Designing a Minibinder for an Iron-Sulfur Cluster Assembly Accessory Protein

A site made largely of β-strands poses a mixed chemical problem. Exposed backbone groups need hydrogen-bond partners, nonpolar side chains need shelter from water, and nearby charges must be accommodated. The iron-sulfur cluster assembly accessory protein from Comamonadaceae presented such a site to a 77-residue minibinder. All structures and outcomes described here were computed rather than measured, and real binding may differ.

Target sequence: MSFQLTAAAAREIQAAAARSGATGMALRVAAKPAPDGIAYGMGFDEPAPEDEVAVFAGLTVLIAGPSRPLLADTVLDYVELDGGGHDFIFVQPPQPPDCATRRRGCGSGGCSSCD

Starting binder sequence: GETYLAARAPFDRDDDRNIFVFFQKRVDGRVVERGAAIERPSGLRPGLYSEQSSPFFDQPVVPISKERFERLAALVR

Computed backbone of the complex, before any changes:
């Protein structure tokens, strides 16, 4: 259970494929570290022998080895934004408590001293 | 005036399949069109753009020709 993709995201990706002449192609998902967190890339591609392959709601997803750790427990969703419109969003799991002490008093956003 | 910009984001090794091109058209400093593509030795393929998949804002960007922008944009229109 490494990477997951919602049915909403799968439907929009397949619609984008039809608009771009890529119907039936697999979606390559890639990730790398960036100053603001993790940067993600998405594009239609063909499978390669070393790819990890997963299927979600009929959409084939390809993940190369270097991206796998950064996509662990990540969910790709397609959601409505504030102000209307929609976008793809990569949802990371909640981070474990920091500081090896597992303090419960950190609270969200206020954990700078605990971190 | 019109400005055409791109950033290449090798998400892996440069000779790997994870080379993304993020591209923008700007008019008077405002982004009016943007997209993504995946670059292969065999050619370009359409990509998907997301605000969270936008290393374009955190990576070196270079100007590109109008002709190159139009080839990239045609992939995703």

In the starting model, binder residues Pro46 and Leu48 formed backbone hydrogen bonds with the target's Phe44 and Met42, respectively. A script chose substitutions in the binder, and each trial was built on and compared with the running best, initially the starting design.

1. The first trial made the substitution L75I in the binder's second helix, where Leu75 grazed the target's Ser20. Predicted binding was essentially unchanged, and the starting design was retained. Ile75 made the same glancing contact, suggesting that so peripheral a position could not distinguish the two isomers.

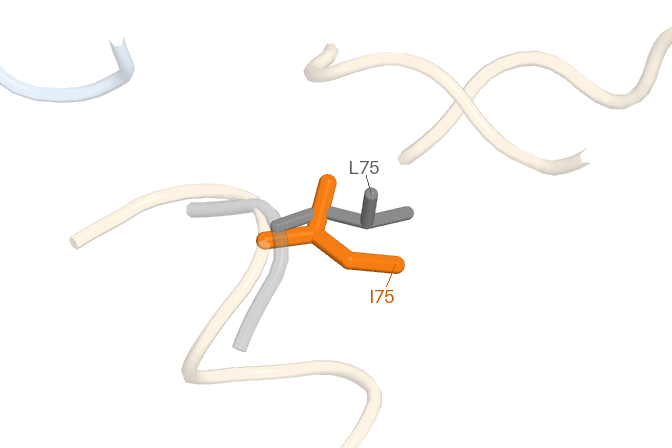
L75I, with no target residue near enough to draw; in the close-ups, old side chains are gray, new ones orange and target residues blue. Here and below, any dashes link polar atoms that lie close in one sampled model; the description keeps to bonds found in a majority of the models.

2. G47A/Q52N/D58G altered two loop positions and one in the first helix. Gly47 had brushed the target's Met42 and Gly43, Gln52 had lain against its Ile89 and Phe90 and hydrogen-bonded to the Phe90 backbone, and Asp58 had touched its Pro35, near the like-charged Asp36. The calculation was indifferent, so none was kept. Ala47 remained marginal, Gly58 made no lasting contact, and the shorter Asn52 bonded to the target's Phe88 backbone instead. Binder Ser50 gained a hydrogen bond to target Asp87. Gains and losses may have canceled.

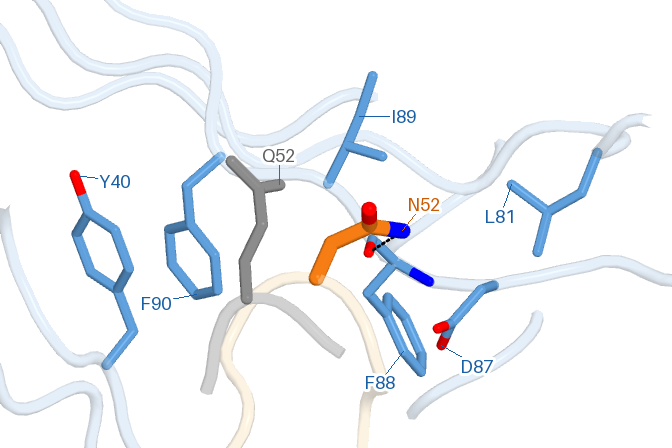
Q52N beside target residues Asp87, Phe88, Ile89 and Phe90.

3. F11L replaced a loop residue that rested on the target's Ala30, Ala31, Lys32, Tyr40 and Gly41. It brought neither a predicted gain nor a predicted loss and was set aside. Leu11 covered a smaller patch, at target Arg28 and Ala30, while binder Arg40 no longer lay near the like-charged Arg28. The aromatic ring was apparently dispensable when another nonpolar group took its place.

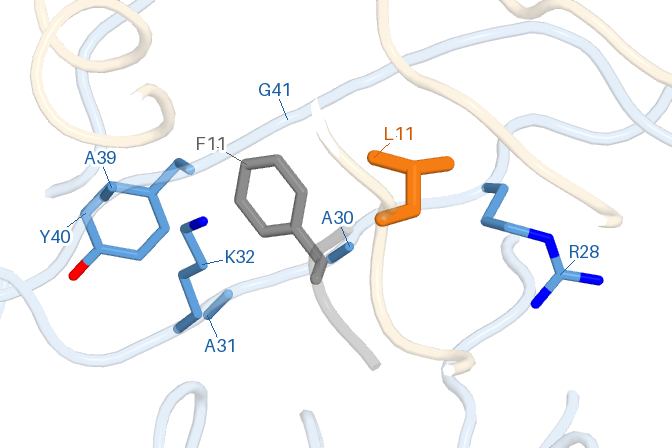
F11L with target residues Arg28, Ala30, Lys32 and Tyr40.

4. Next came I38L/P55R/F56Y. Ile38, in the binder's third strand, had only skimmed the target's Arg28, Phe44 and Asp45. In the first helix, Pro55 had rested on target Ala39, and Phe56 had no steady partner. The combination was predicted to strengthen binding and became the running best. Leu38 settled against the target's Gly43 and Asp45, Arg55 formed a salt bridge with its Asp36, and Tyr56 lightly touched its Lys32 and Ala39. Elsewhere, binder Arg34 paired with target Asp87, Leu48 reached target Leu27, and Ser50 gave up a hydrogen bond to the target's Phe88 backbone while gaining contact with its Phe90. Closer packing and charge pairing were both plausible causes, but this trial could not apportion the credit.

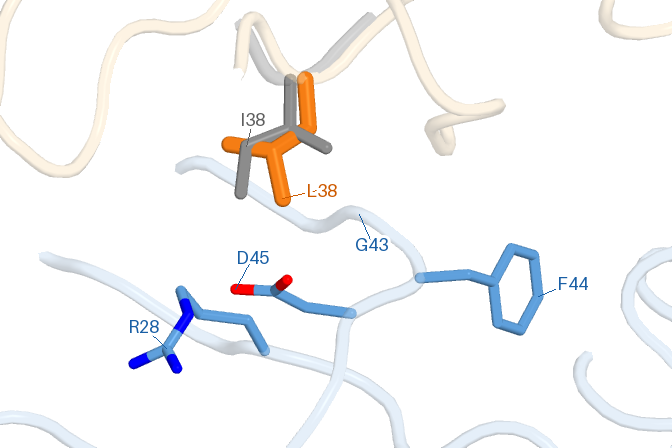
I38L with target residues Arg28, Gly43, Phe44 and Asp45.

5. V21I added a methylene group in the second strand, at a position with no persistent target contact. The prediction stayed level, and the running best stood. Ile21 did not engage the target either, which probably explained the lack of effect.

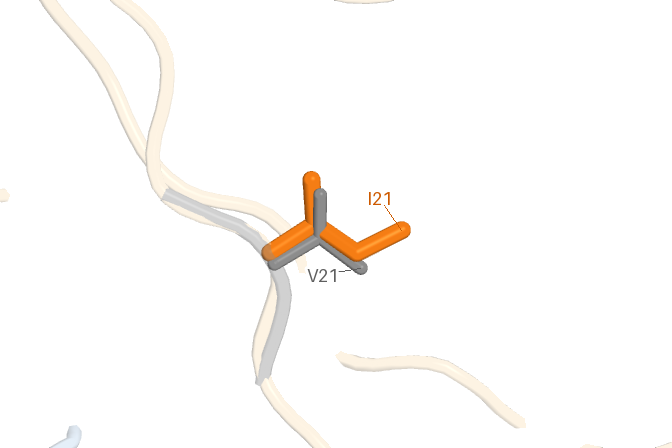
V21I, with no target residue close enough to be shown.

6. S50P introduced a ring into the loop before the first helix, where Ser50 lay against the target's Phe88 and Phe90. The calculation showed no clear preference, and serine stayed. Pro50 contacted target Tyr40, Met42 and Phe90, while binder Leu48 lost touch with target Leu27. Proline seemed to exchange one set of nonpolar contacts for another of similar value.

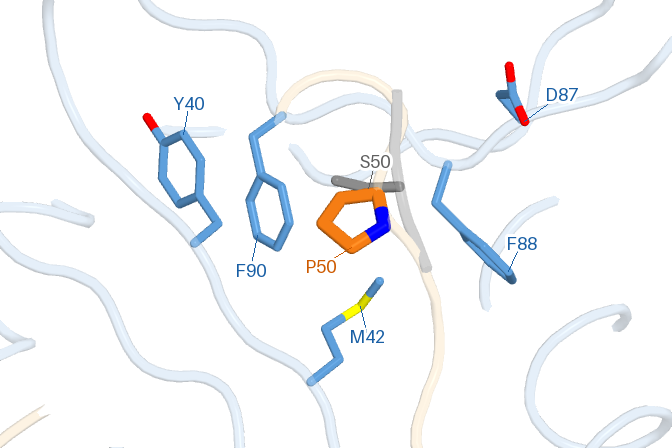
S50P among target residues Tyr40, Met42, Phe88 and Phe90.

7. R34K/S50I/Y56V changed the third-strand arginine paired with target Asp87, the serine beside target Phe88 and Phe90, and the tyrosine that grazed target Lys32 and Ala39. The result was a predicted loss, and the set was discarded. Lys34 kept the positive charge but not the salt bridge. Ile50 contacted the target's Tyr40, Gly41, Met42 and Phe90, and Val56 its Ala34, Asp36 and Ala39, but binder Leu48 parted from target Leu27 and Phe44. The new packing may have come at the expense of better interactions, although no one substitution could be blamed.

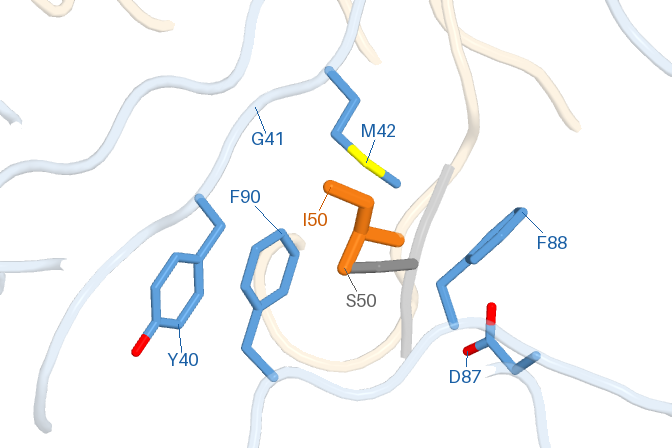
S50I with target residues Tyr40, Gly41, Met42 and Phe90.

8. In F20M/P46Q/S50K, each original residue lay at the interface. Phe20, in the second strand, covered the target's Ala30, Gly41 and Met42; Pro46, in the fourth, met its Ser20 and Phe44; and Ser50 touched its Phe88 and Phe90. The calculation strongly disfavored this variant, which was dropped. No reliable bound arrangement emerged, so new contacts could not be assigned. Exchanging two rings for flexible chains and placing a charge beside aromatic residues could each have been costly.

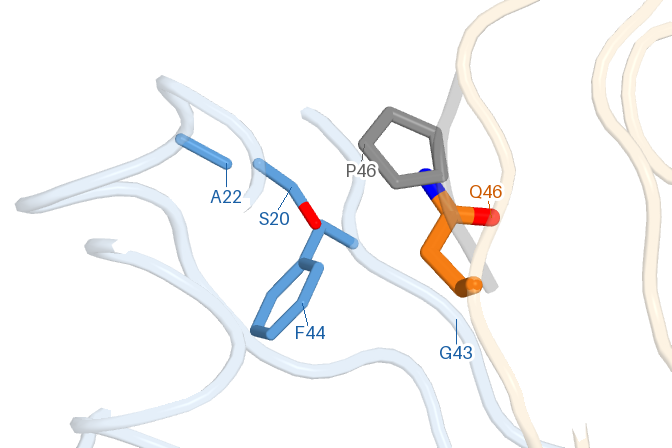
P46Q with target residues Ser20, Ala22, Gly43 and Phe44.

9. D12T/P46F/L48V followed. Asp12, in a loop, had skimmed the target's Ala64 and Pro66, and Pro46 had met its Ser20 and Phe44. Leu48 had nestled among its Ile13, Leu27, Met42, Phe44 and Phe88. Together the substitutions were predicted to diminish binding sharply and were rejected. Thr12 had no steady partner, and Phe46 added contact with target Ala16. Both backbone bonds to the target's Met42 and Phe44 survived, but Val48 reached only Met42 and Phe88, and binder Ser50 and Gln52 lost hold of target Phe90. An underfilled hydrophobic pocket was a reasonable explanation, though L48V was not tested alone.

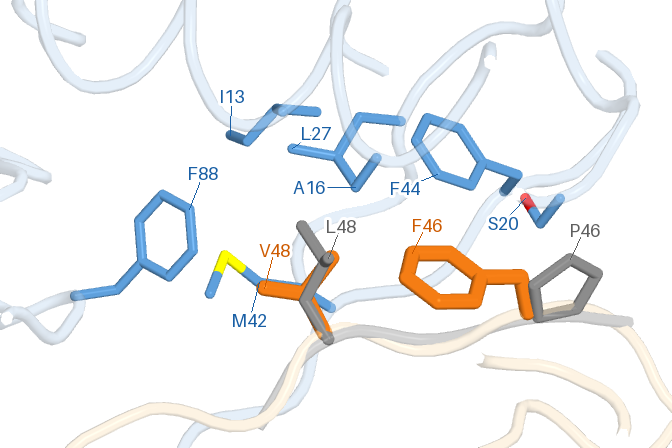
L48V and P46F with target residues Ile13, Ala16, Leu27, Met42, Phe44 and Phe88.

10. N18W put a large aromatic group in place of a loop asparagine hydrogen-bonded to the target's Arg28. Predicted binding hardly moved, and Asn18 was retained. Trp18 spread over target Arg28, Ala30 and Ala64, while binder Leu48 lost contact with target Phe44. The added surface may merely have repaid the interactions given up.

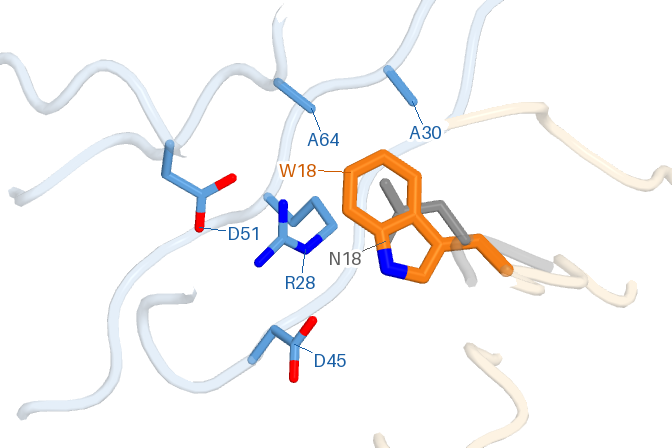
N18W beside target residues Arg28, Ala30 and Ala64.

11. F20A removed the ring that covered the target's Ala30, Gly41 and Met42. A large predicted loss followed, so Phe20 stayed. Ala20 had no stable target contact, and binder Phe11 shifted toward target Arg28 and Met42, leaving Ala31, Lys32 and Ala39. Alanine and glycine on a target strand leave room for a bulky partner, and the Phe20 ring probably filled that space. As a single substitution, this was direct evidence of the side chain's importance in the model.

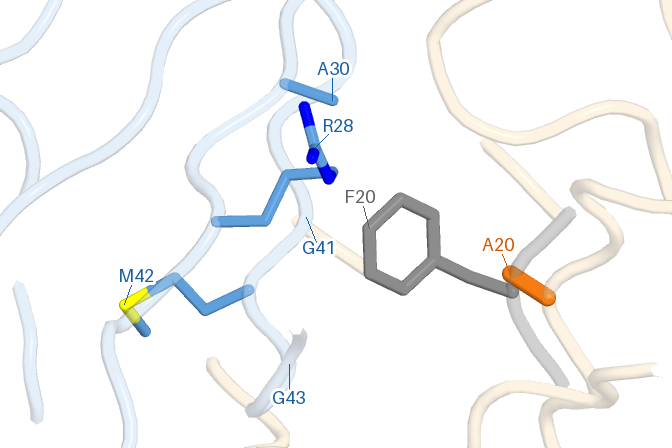
F20A with target residues Ala30, Gly41 and Met42.

12. D12F exchanged the loop aspartate that brushed the target's Ala64 and Pro66 for an aromatic residue. It was predicted to boost binding and joined the running best. Phe12 lay against target Pro66, whose ring is a natural partner for an aromatic face. Binder Arg17 also formed a salt bridge with target Asp45 and a hydrogen bond to the target's Glu46 backbone, although it took over from binder Arg40 as a like-charged neighbor of target Arg28. The benefit may have come from direct packing, from a repositioned loop, or from both.

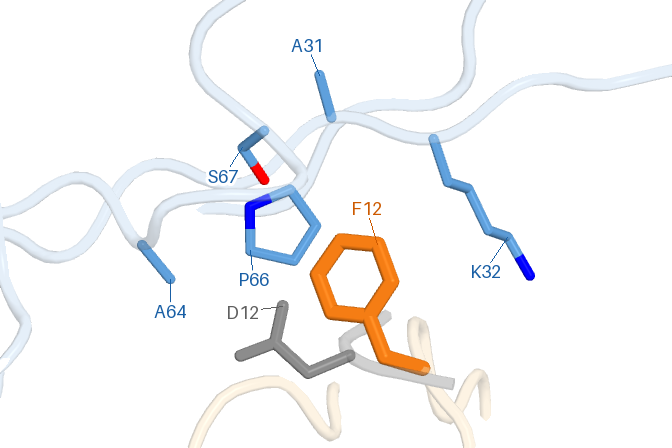
D12F near target residues Ala64, Pro66 and Ser67.

13. E51R reversed a charge in the first helix. Glu51 had lain against the target's Leu81, Asp87 and Ile89 and shared a backbone hydrogen bond with its Phe88. The substitution was predicted to weaken binding and was not kept. Arg51 still touched target Asp87 and Ile89 but formed no salt bridge, and both the Leu81 contact and the backbone bond disappeared. Local fit evidently mattered more than placing a positive charge near an aspartate.

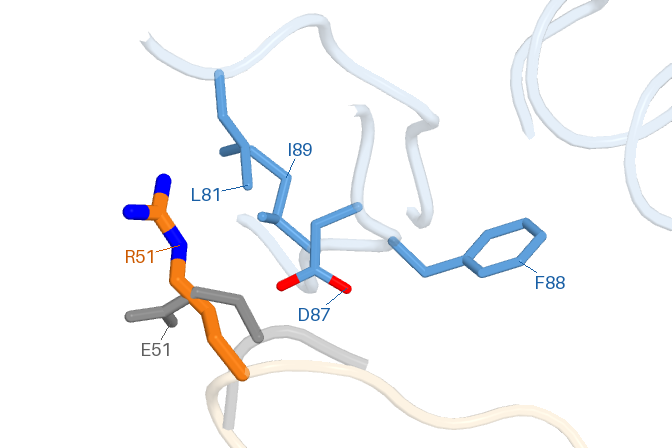
E51R with target residues Leu81, Asp87, Phe88 and Ile89.

14. S50P was tried again, now with Phe12 present and Ser50 still against the target's Phe88 and Phe90. The calculation rated it on a par with the running best, which was retained. Pro50 again met target Tyr40, Met42 and Phe90, and binder Gln52 gained contact with target Ile89. The repeat suggested that the serine hydroxyl was not essential.

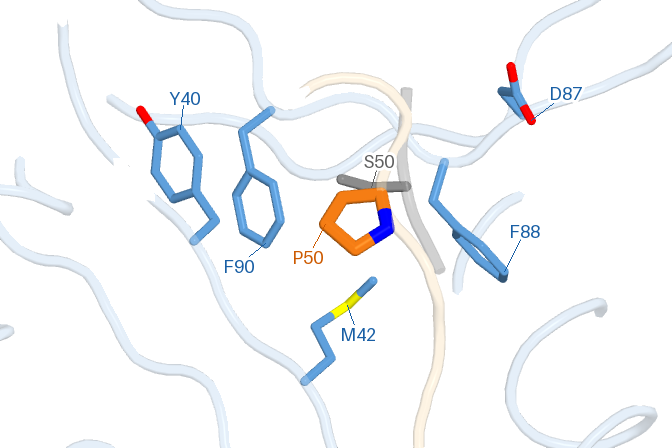
S50P with target residues Tyr40, Met42, Phe88 and Phe90.

15. R55N replaced the first-helix arginine that formed a salt bridge with the target's Asp36. No appreciable change was predicted, and Arg55 remained. Asn55 had no lasting target contact. The bridge thus appeared to be worth little, as is common for ion pairs that compete with water, and the gain in trial 4 probably had other sources.

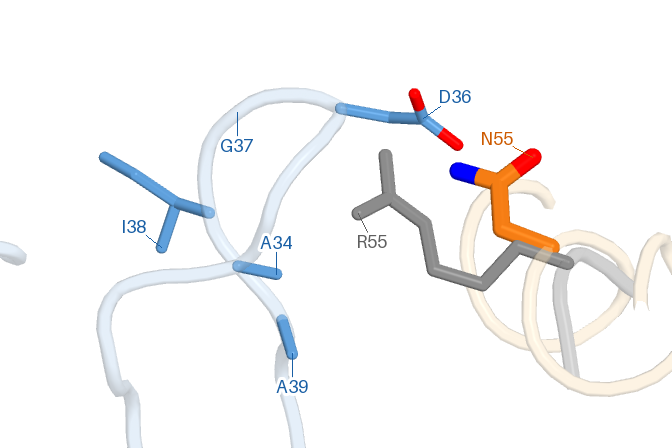
R55N near target residues Ala34, Asp36 and Ala39.

16. P10I/F22Y/V76G touched the first strand, second strand and second helix. The Pro10 backbone had hydrogen-bonded to target Lys32, Phe22 had grazed target Tyr40 and Gly41, and Val76 had grazed target Ser20. The set was strongly disfavored by the calculation and abandoned. Ile10 preserved the backbone bond, Tyr22 added a bond to the target's Tyr40 backbone, and Gly76 skimmed its Arg19 and Ser20. Binder Arg17, however, lost its links to target Asp45 and Glu46. These contacts did not readily explain so large a loss; the binder's own fold may have suffered.

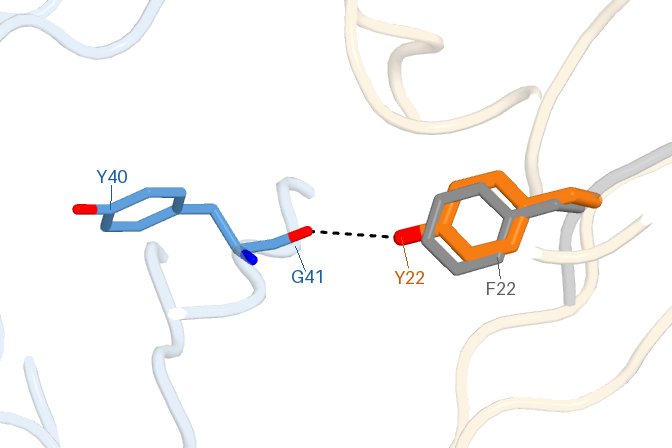
F22Y beside target residues Tyr40 and Gly41.

17. F12D/L38W/R55P restored two starting residues and enlarged a third position. Phe12 had rested on the target's Pro66, Leu38 on its Gly43 and Asp45, and Arg55 had paired with its Asp36. The outcome was a large predicted loss, leaving the running best intact. Asp12 only brushed target Pro66, Trp38 contacted target Arg28 and Gly43, and Pro55 had no steady partner. Binder Arg17 again lost its bonds to target Asp45 and Glu46. Reversing the favorable D12F probably contributed, while the costs of tryptophan and proline could not be separated.

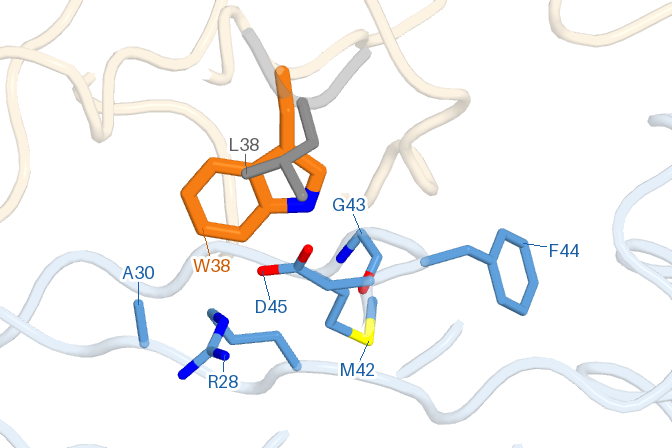
L38W with target residues Arg28, Gly43 and Asp45.

The best design overall came from trial 12 and carried D12F/I38L/P55R/F56Y. Its interface was modeled with confidence, and it was predicted to bind far better than the starting design.

Final binder sequence: GETYLAARAPFFRDDDRNIFVFFQKRVDGRVVERGAALERPSGLRPGLYSEQSSRYFDQPVVPISKERFERLAALVR

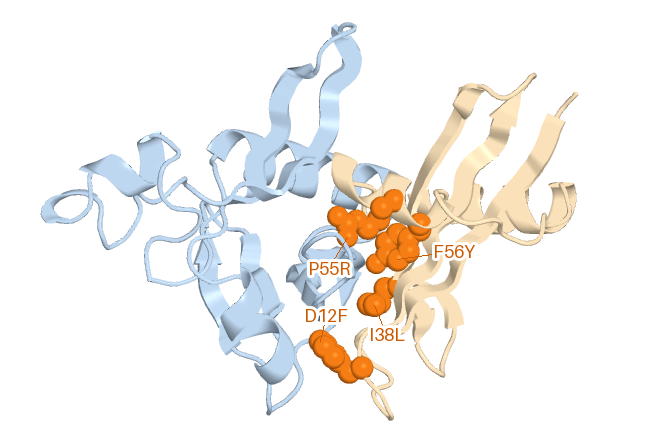
The final complex, with the target pale blue, the binder pale orange and side chains differing from the start as orange spheres.

For this target, the predictions favored nonpolar packing around a framework of backbone hydrogen bonds. The clearest preferences were a large ring at binder position 20, over the target's Ala30, Gly41 and Met42, and phenylalanine rather than aspartate at position 12, beside its Pro66. Glutamate was preferred to arginine at position 51, where it preserved the backbone bond to target Phe88. Evidence from combined substitutions also supported retaining Leu48 in the hydrophobic pocket, Pro46 against target Phe44, Leu38 over target Gly43, and Arg34 opposite target Asp87.

Binder positions 11, 18, 21, 55 and 75 tolerated the single replacements tried, and position 50 accepted serine or proline. The predictions argued against shrinking Phe20 or reversing the charge of Glu51 and, less directly, against shortening Leu48 or placing isoleucine or lysine at position 50. They gave no assurance that an extra contact or salt bridge would help on its own.